Nanobody mutations against a DUF1871 family protein

The target is a DUF1871 family protein from Desertihabitans, or possibly one domain of it.

Target sequence: MVRISATPPGRGPAQQIVRAGLQRWDPIGSIRAGGPADEYDDLVEPVLETAASGAGAETLGSALRQVLRSDYGLSRPEGECVDVARDVLEGLHAGRHLPPPGTTEPAPEDSGTGFVRG

Starting nanobody, numbered sequentially along the chain: QVQLQESGGGLVQAGGSLRLSCAASGINSKDLFRAWYRQTPGKQRERIAIIFGNGKTRYVDSVKGRFTISRDDAKNTMYLQMNSLIPEDTAVYYCNLANPEAPPDEFFWGRGTQVTVSS

Computed backbone of the complex, before any changes:
Amino acid sequence: MVRISATPPGRGPAQQIVRAGLQRWDPIGSIRAGGPADEYDDLVEPVLETAASGAGAETLGSALRQVLRSDYGLSRPEGECVDVARDVLEGLHAGRHLPPPGTTEPAPEDSGTGFVRG
Amino acid sequence: QVQLQESGGGLVQAGGSLRLSCAASGINSKDLFRAWYRQTPGKQRERIAIIFGNGKTRYVDSVKGRFTISRDDAKNTMYLQMNSLIPEDTAVYYCNLANPEAPPDEFFWGRGTQVTVSS
Repeated sequence: MVRISATPPGRGPAQQIVRAGLQRWDPIGSIRAGGPADEYDDLVEPVLETAASGAGAETLGSALRQVLRSDYGLSRPEGECVDVARDVLEGLHAGRHLPPPGTTEPAPEDSGTGFVRG
Repeated sequence: QVQLQESGGGLVQAGGSLRLSCAASGINSKDLFRAWYRQTPGKQRERIAIIFGNGKTRYVDSVKGRFTISRDDAKNTMYLQMNSLIPEDTAVYYCNLANPEAPPDEFFWGRGTQVTVSS
């Protein structure tokens, strides 16, 4: 029997908050048009890692903008990306998945930092 | 005025192949997201293939390895090559263009072309 709503491995409460934020944003329109719910799942861990490293909305939004360009060939306004980042960070703070606002403590070395590609 | 025209549908025996085409006019589709959807009566329309502006592609598992989406920018046309067809592929196939910099409601759809796979 095939499960209809199986959640990918590693999707805890923090990952679900990020996933929901990306799905609400739906920058390529895929989900609104009936595309797969997991369209943005490859971004969930990179976004969460960047947020956990202490990035603010502007830094995370800039990283989102760059990833959209590299992964989808898509340009979205910086302010839109920052607004999405802010929504995600607010959700992560409300769920107590991040240090309190105003801290700059780096993420643990084991988890990596940001959208490092090099 | 944006218009999409599908062609290449029809009746084919299981194991066979078809190539669907979607010609676009009234818009330069080079930077748009391009997708094929299919729908059987009584079910929700599903996206089976997408090609992004940078050429990367994604497919649903049920068609991976059998279907290939592609584009020809000089002809402003996208294609769906469908190989190893099975009766479960029987559906109306729709092409879709999405403007990635527009509001979420700016989608352009073809009228659909029927594909029927007989056993």

Every structure and outcome here is a computed prediction, and no binding has been measured.

1. What is the net effect on binding when the starting design, our first template, receives Ile50Tyr? Prediction: a large net loss. Ile50, in CDR2, only grazes target Ile28, and with tyrosine the complex cannot be modelled reliably. The larger, polar ring may not fit there. The template stays unchanged.

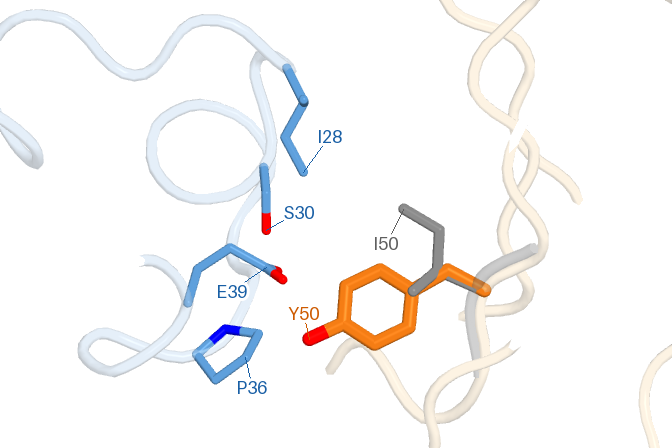
Ile50Tyr laid onto the template's pose near target Ile28, Ser30, Pro36 and Glu39, with the old side chain gray, the new one orange and target residues blue. These views use one predicted model apiece and draw its polar contacts as dashes; the description keeps to bonds found in a majority of the models.

2. True or false: Arg58Ala would cost the binder some of its binding. Prediction: true, a great deal is lost. In CDR2, Arg58 forms salt bridges with target Glu39 and Asp42, hydrogen bonds to the Glu39 backbone and rests against Tyr72. Alanine has neither the charge nor the reach for this, and no dependable pose emerges. Arg58 is kept.

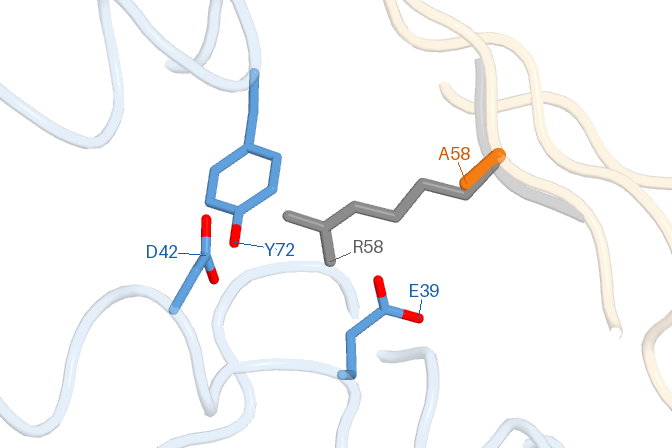
Arg58Ala laid onto the template's pose beside target Glu39, Asp42 and Tyr72.

3. Would ordering Arg58Val give a better binder than the template? Prediction: no, a much worse one. Valine offers more hydrophobic surface than alanine, yet the binder's placement is again uncertain. Together, the two variants suggest that this acidic patch of the target needs a long, positively charged partner. Arginine stays.

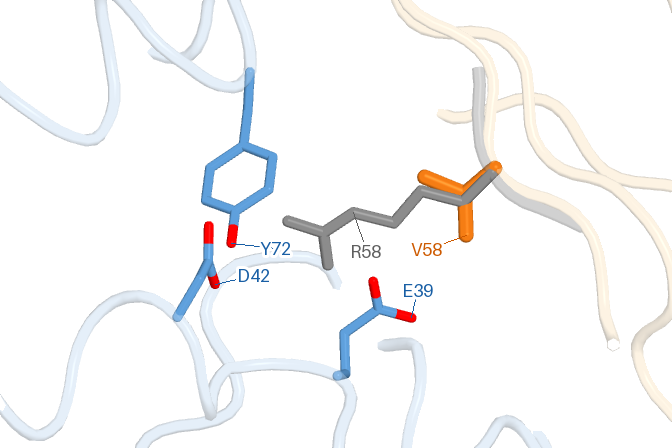
Arg58Val laid onto the template's pose beside target Glu39, Asp42 and Tyr72.

4. How would Phe107Leu change the interaction with the target? Prediction: it likely wouldn't change its strength. In CDR3, Phe107 lies against target Gly29, whereas leucine touches Ala33. Binder Arg58 also gains a salt bridge with target Asp71, with no overall benefit. The aromatic ring appears dispensable, but the variant is not adopted.

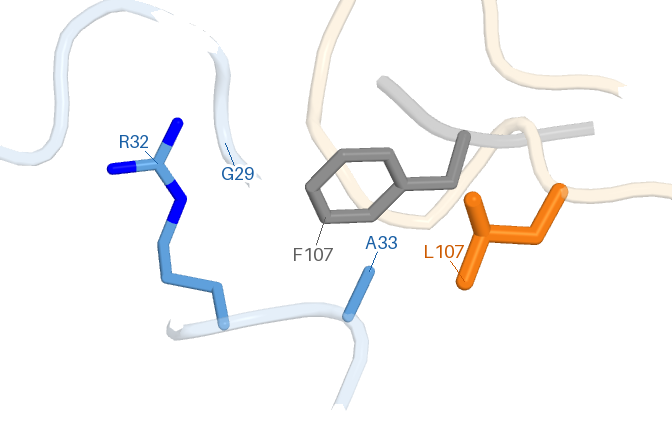
Phe107Leu with target Gly29, Arg32 and Ala33.

5. What is the net effect of Phe107Ile on binding? Prediction: a net gain. Isoleucine trades the contact with target Gly29 for packing against both Arg32 and Ala33. Binder Tyr37 picks up target Gly35, while binder Pro104 loses its contact with target Arg32. Branching close to the backbone may suit this helical surface better than the shape of leucine or phenylalanine. This variant becomes the template.

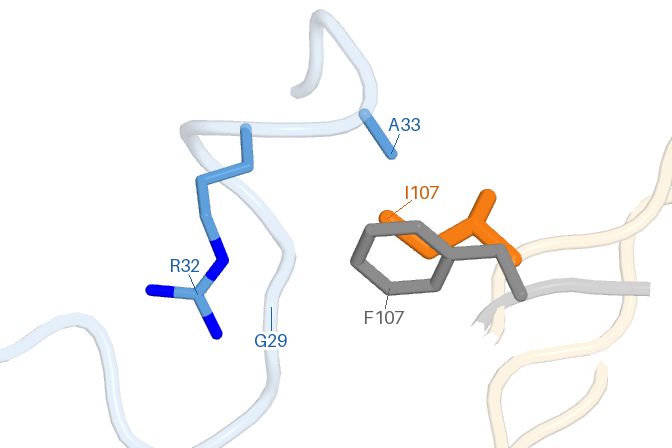
Phe107Ile with target Gly29, Arg32 and Ala33.

6. True or false: Glu101Phe would cost the binder some binding. Prediction: true, binding is lost. Glu101, in CDR3, merely brushes target Leu74 and Ser75. Phenylalanine packs against Leu74 and Arg76, but binder Tyr37 loses target Gly35. Removing a negative charge near target Arg76 may cost more than the new packing returns. Glu101 is kept.

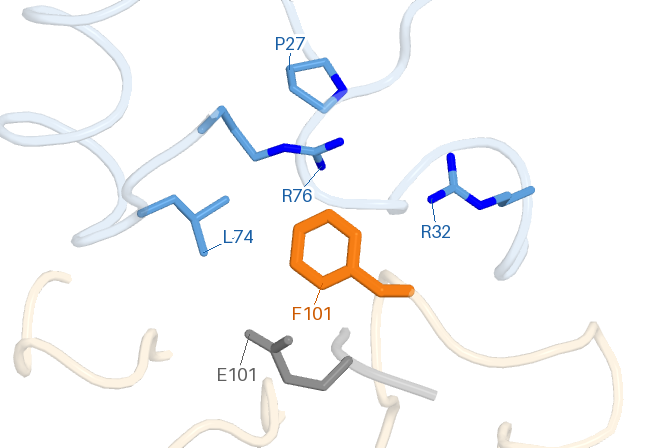
Glu101Phe near target Pro27, Arg32, Leu74 and Arg76, with the template laid onto the variant's pose.

7. Would ordering Phe33Ala with Ile107His give a better binder? Prediction: no, a worse one. In CDR1, Phe33 packs against target Ile28 and Tyr72, while alanine only skims Ile28 and Leu74. Histidine leaves target Arg32 and Ala33 to touch Gly29 and hydrogen bond to its backbone. Binder Arg58 gains target Tyr72, but binder Tyr37 and Pro100 lose target Gly35 and Leu74, respectively. Reduced hydrophobic packing is a plausible cause, though the mutations' effects cannot be separated. Neither is kept.

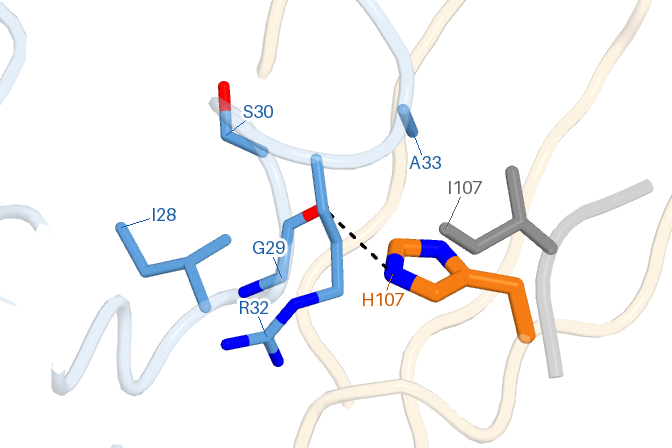
Ile107His with target Ile28, Gly29, Ser30, Arg32 and Ala33.

8. How would Gly53Ile change the interaction? Prediction: it would weaken it greatly. Gly53, in CDR2, makes only glancing contact with target Tyr72, and the variant has no trustworthy pose to explain the loss. Glycine permits backbone shapes that isoleucine resists, which may matter in this template. The mutation is set aside.

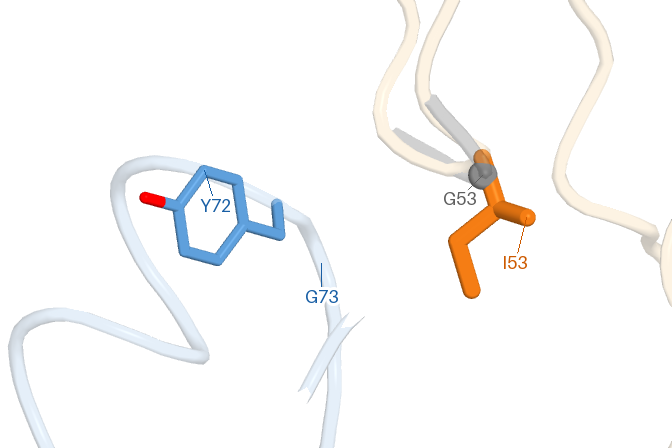
Gly53Ile laid onto the template's pose near target Tyr72 and Gly73.

9. What is the net effect of combining Ala98Ile and Ala102Pro? Prediction: a net gain in binding. Neither CDR3 alanine touches the target consistently. Ile98 now reaches target Gly29 and Ala33, small residues that leave room for a larger hydrophobic partner, and Pro102 rests against target Arg76. Proline may also stiffen the loop. Either mutation or both could be responsible, and both enter the template.

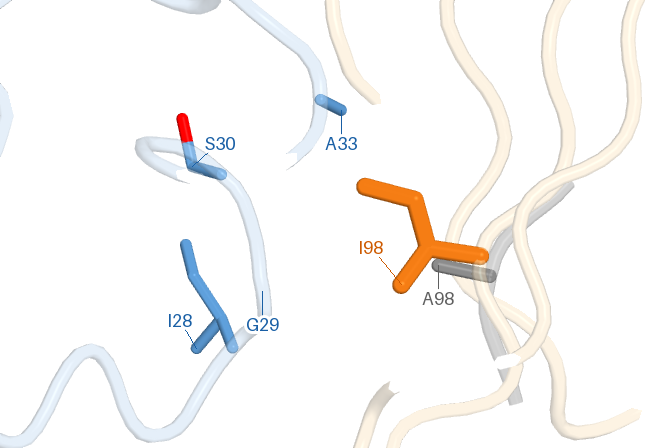
Ala98Ile with target Ile28, Gly29, Ser30 and Ala33.

10. True or false: Phe33Leu with Phe52Tyr would cost some binding. Prediction: true, the pair weakens it. In this template Phe33 touches target Ile28 and Leu74, while leucine reaches only Ile28. At CDR2 position 52, tyrosine preserves the packing against target Ile28 and Tyr72 and adds a hydrogen bond to Glu39. Either mutation could be at fault, and an extra hydrogen bond does not guarantee a gain. Both phenylalanines stay.

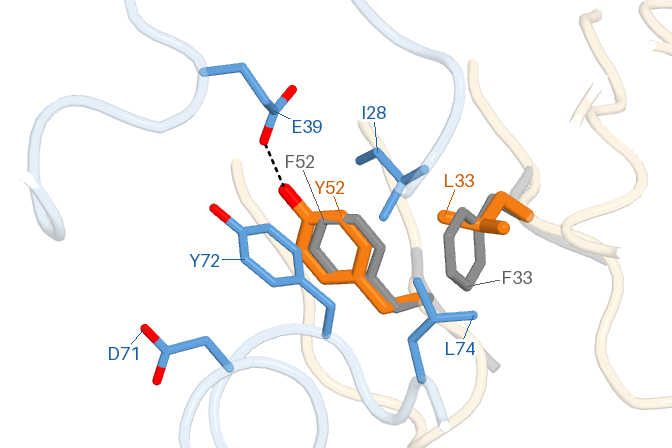
Phe52Tyr and Phe33Leu with target Ile28, Glu39, Asp71, Tyr72 and Leu74.

11. Would ordering Asn54Tyr give a better binder? Prediction: no, a far worse one. Asn54, in CDR2, sits against target Tyr72 and Gly73, but tyrosine retains only Gly73, and binder Lys56 loses its hydrogen bond to the target Ser70 backbone. New hydrogen bonds link binder Tyr37 to target Ala33, and binder Gly53 and Arg58 to target Tyr72. The ring may disturb the loop's fit, but these mixed changes do not explain so large a loss. Asn54 stays.

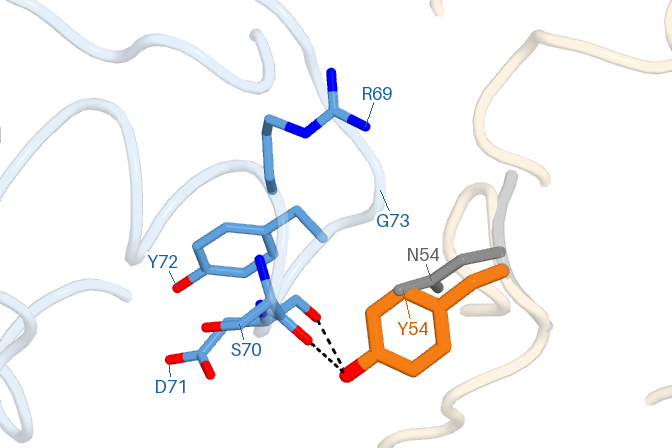
Asn54Tyr with target Arg69, Ser70, Asp71, Tyr72 and Gly73.

12. How would Phe52Trp with Pro104Leu change the interaction? Prediction: it would weaken it. Tryptophan meets target Ile28 and Tyr72, as phenylalanine does. In CDR3, Pro104 packs against target Gly29 and Arg32 and hydrogen bonds to Arg32 through its backbone, whereas leucine hardly reaches Arg32. That makes the proline's loss a likely contributor, though the larger ring could also matter. The template stands.

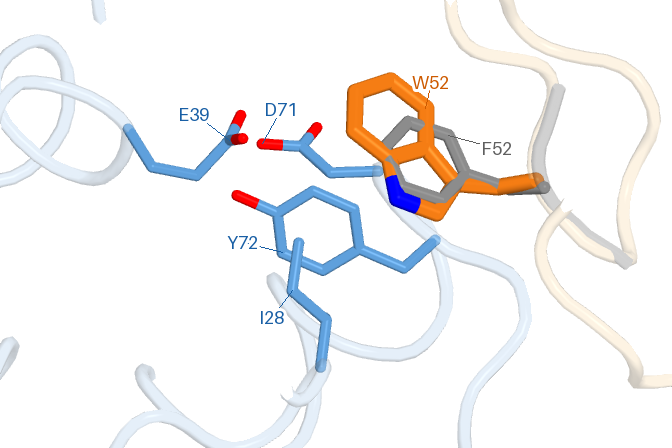
Phe52Trp with target Ile28, Glu39, Asp71 and Tyr72.

13. What is the net effect of Pro102Arg together with Pro104Ala? Prediction: a net loss in binding. Pro102 touches target Arg76, but arginine finds no lasting partner. Ala104 keeps only a faint contact with target Arg32, and binder Phe33 loses target Leu74. Removing two prolines may loosen CDR3, and the added positive charge may be unwelcome near the target's arginines. Both prolines are kept.

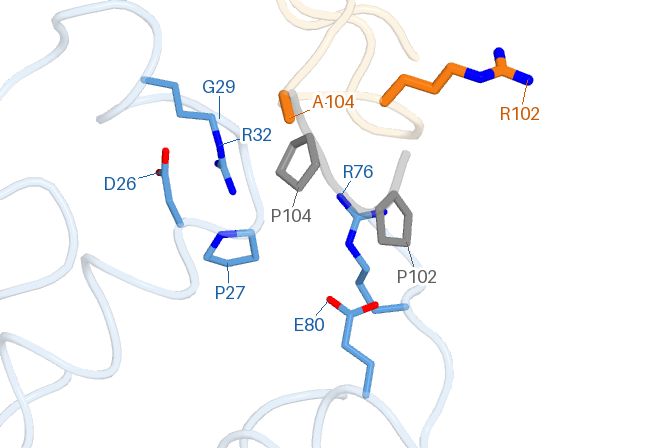
Pro104Ala and Pro102Arg near target Asp26, Pro27, Gly29, Arg32, Arg76 and Glu80.

14. True or false: Gly53Ile would cost the present template some binding. Prediction: false, it gains binding. Where glycine scarcely meets target Tyr72, Ile53 forms a backbone-to-backbone hydrogen bond with it and packs against Gly73. Binder Phe33 also gains target Tyr72. The template differs from that of variant 8 only by Ile98 and Pro102, so these CDR3 residues may steady a pose that accommodates the isoleucine. A mutation's effect can depend on its background. Ile53 joins the template.

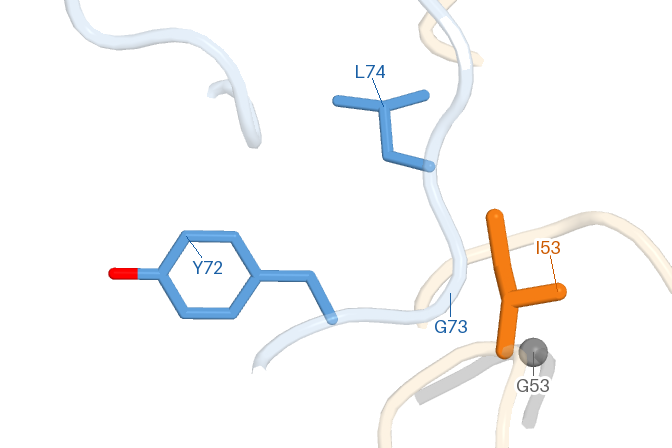
Gly53Ile with target Tyr72, Gly73 and Leu74.

15. Would ordering Phe52Asn give a better binder? Prediction: no, a much worse one. Phe52 lies against target Ile28 and Tyr72, and with asparagine no convincing complex is modelled. A small polar side chain probably cannot cover this hydrophobic patch. Phe52 stays.

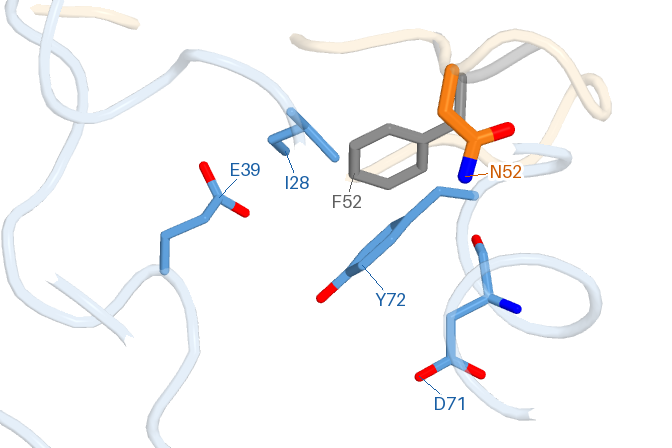
Phe52Asn laid onto the template's pose near target Ile28, Glu39, Asp71 and Tyr72.

16. How would Phe52Val with Lys56Arg change the interaction? Prediction: it would weaken it sharply. Valine keeps target Tyr72 but loses Ile28. In CDR2, Lys56 touches target Asp71 and hydrogen bonds to the Ser70 backbone; arginine exchanges that bond for a salt bridge with Asp71. Binder Arg58 gains packing and a hydrogen bond with target Tyr72. The result fits a need for a ring at position 52, although Arg56 may share the blame. Neither mutation is adopted.

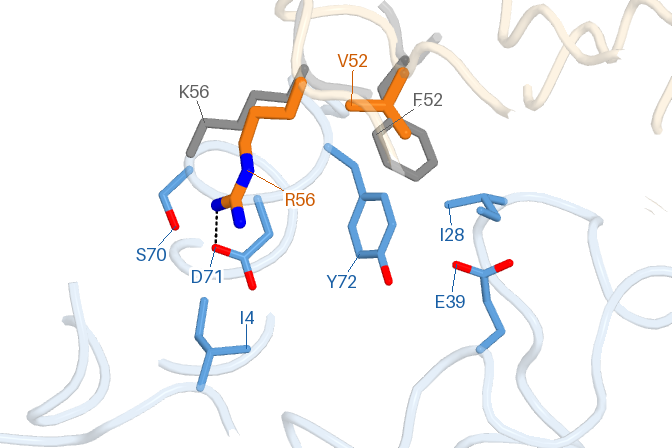
Lys56Arg and Phe52Val with target Ile28, Glu39, Ser70, Asp71 and Tyr72.

17. What is the net effect of Ile107Trp on binding? Prediction: a large net loss. Tryptophan touches target Arg32 and Ala33 just as isoleucine does, so the contacts alone give no explanation. Its bulk may fit poorly against this helix. Ile107 stays.

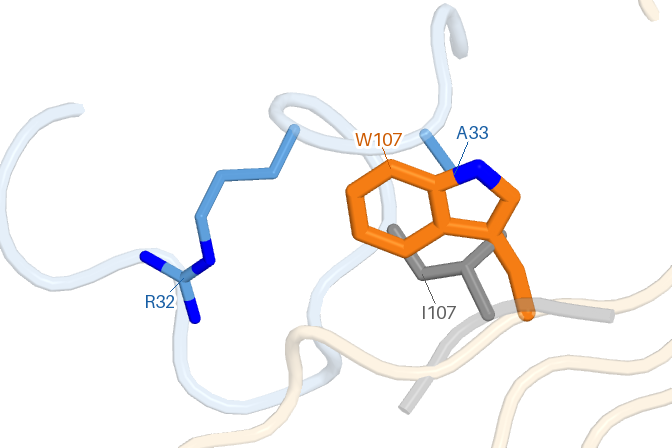
Ile107Trp with target Arg32 and Ala33.

The best design overall is variant 14, which carries Gly53Ile, Ala98Ile, Ala102Pro and Phe107Ile. Its interface is modelled with confidence, and it is predicted to bind far better than the starting nanobody.

Final sequence: QVQLQESGGGLVQAGGSLRLSCAASGINSKDLFRAWYRQTPGKQRERIAIIFINGKTRYVDSVKGRFTISRDDAKNTMYLQMNSLIPEDTAVYYCNLINPEPPPDEIFWGRGTQVTVSS

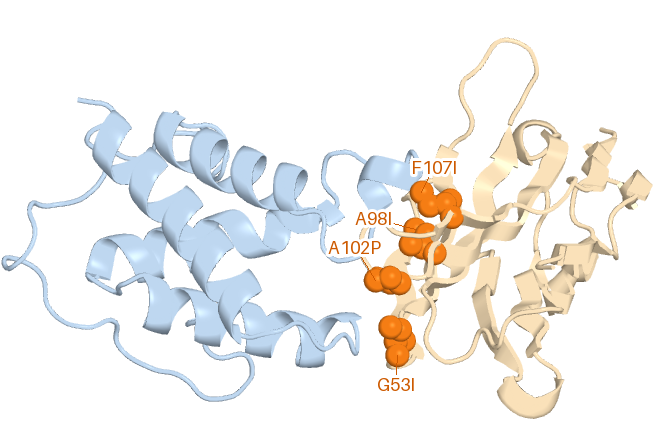
The final complex, with the target pale blue, the binder pale orange and the side chains that differ from the start as orange spheres.

Against this target, the predictions favor binder phenylalanines at 33 and 52, covering the hydrophobic patch of target Ile28, Tyr72 and Leu74. They favor binder Arg58 facing target Glu39 and Asp42, with framework Arg47 also pairing with that glutamate. Along target Ser70 to Gly73, the preferred CDR2 has a compact, polar Asn54, Lys56 and, given Ile98 and Pro102 in CDR3, Ile53.

In CDR3, the predictions favor branched hydrophobic side chains at 98 and 107 against target Gly29, Arg32 and Ala33, and retaining the prolines and Glu101. In the final model, binder Pro100 meets target Leu74 and Arg76, and binder Asp105 forms salt bridges with target Arg32 and Arg76. Support for positions 33, 56, 98, 102 and 104 comes from paired mutations and is less certain.

The predictions argue against short, uncharged residues at binder position 58, small side chains at 52, tyrosine at 50 or 54, phenylalanine at 101 and tryptophan at 107.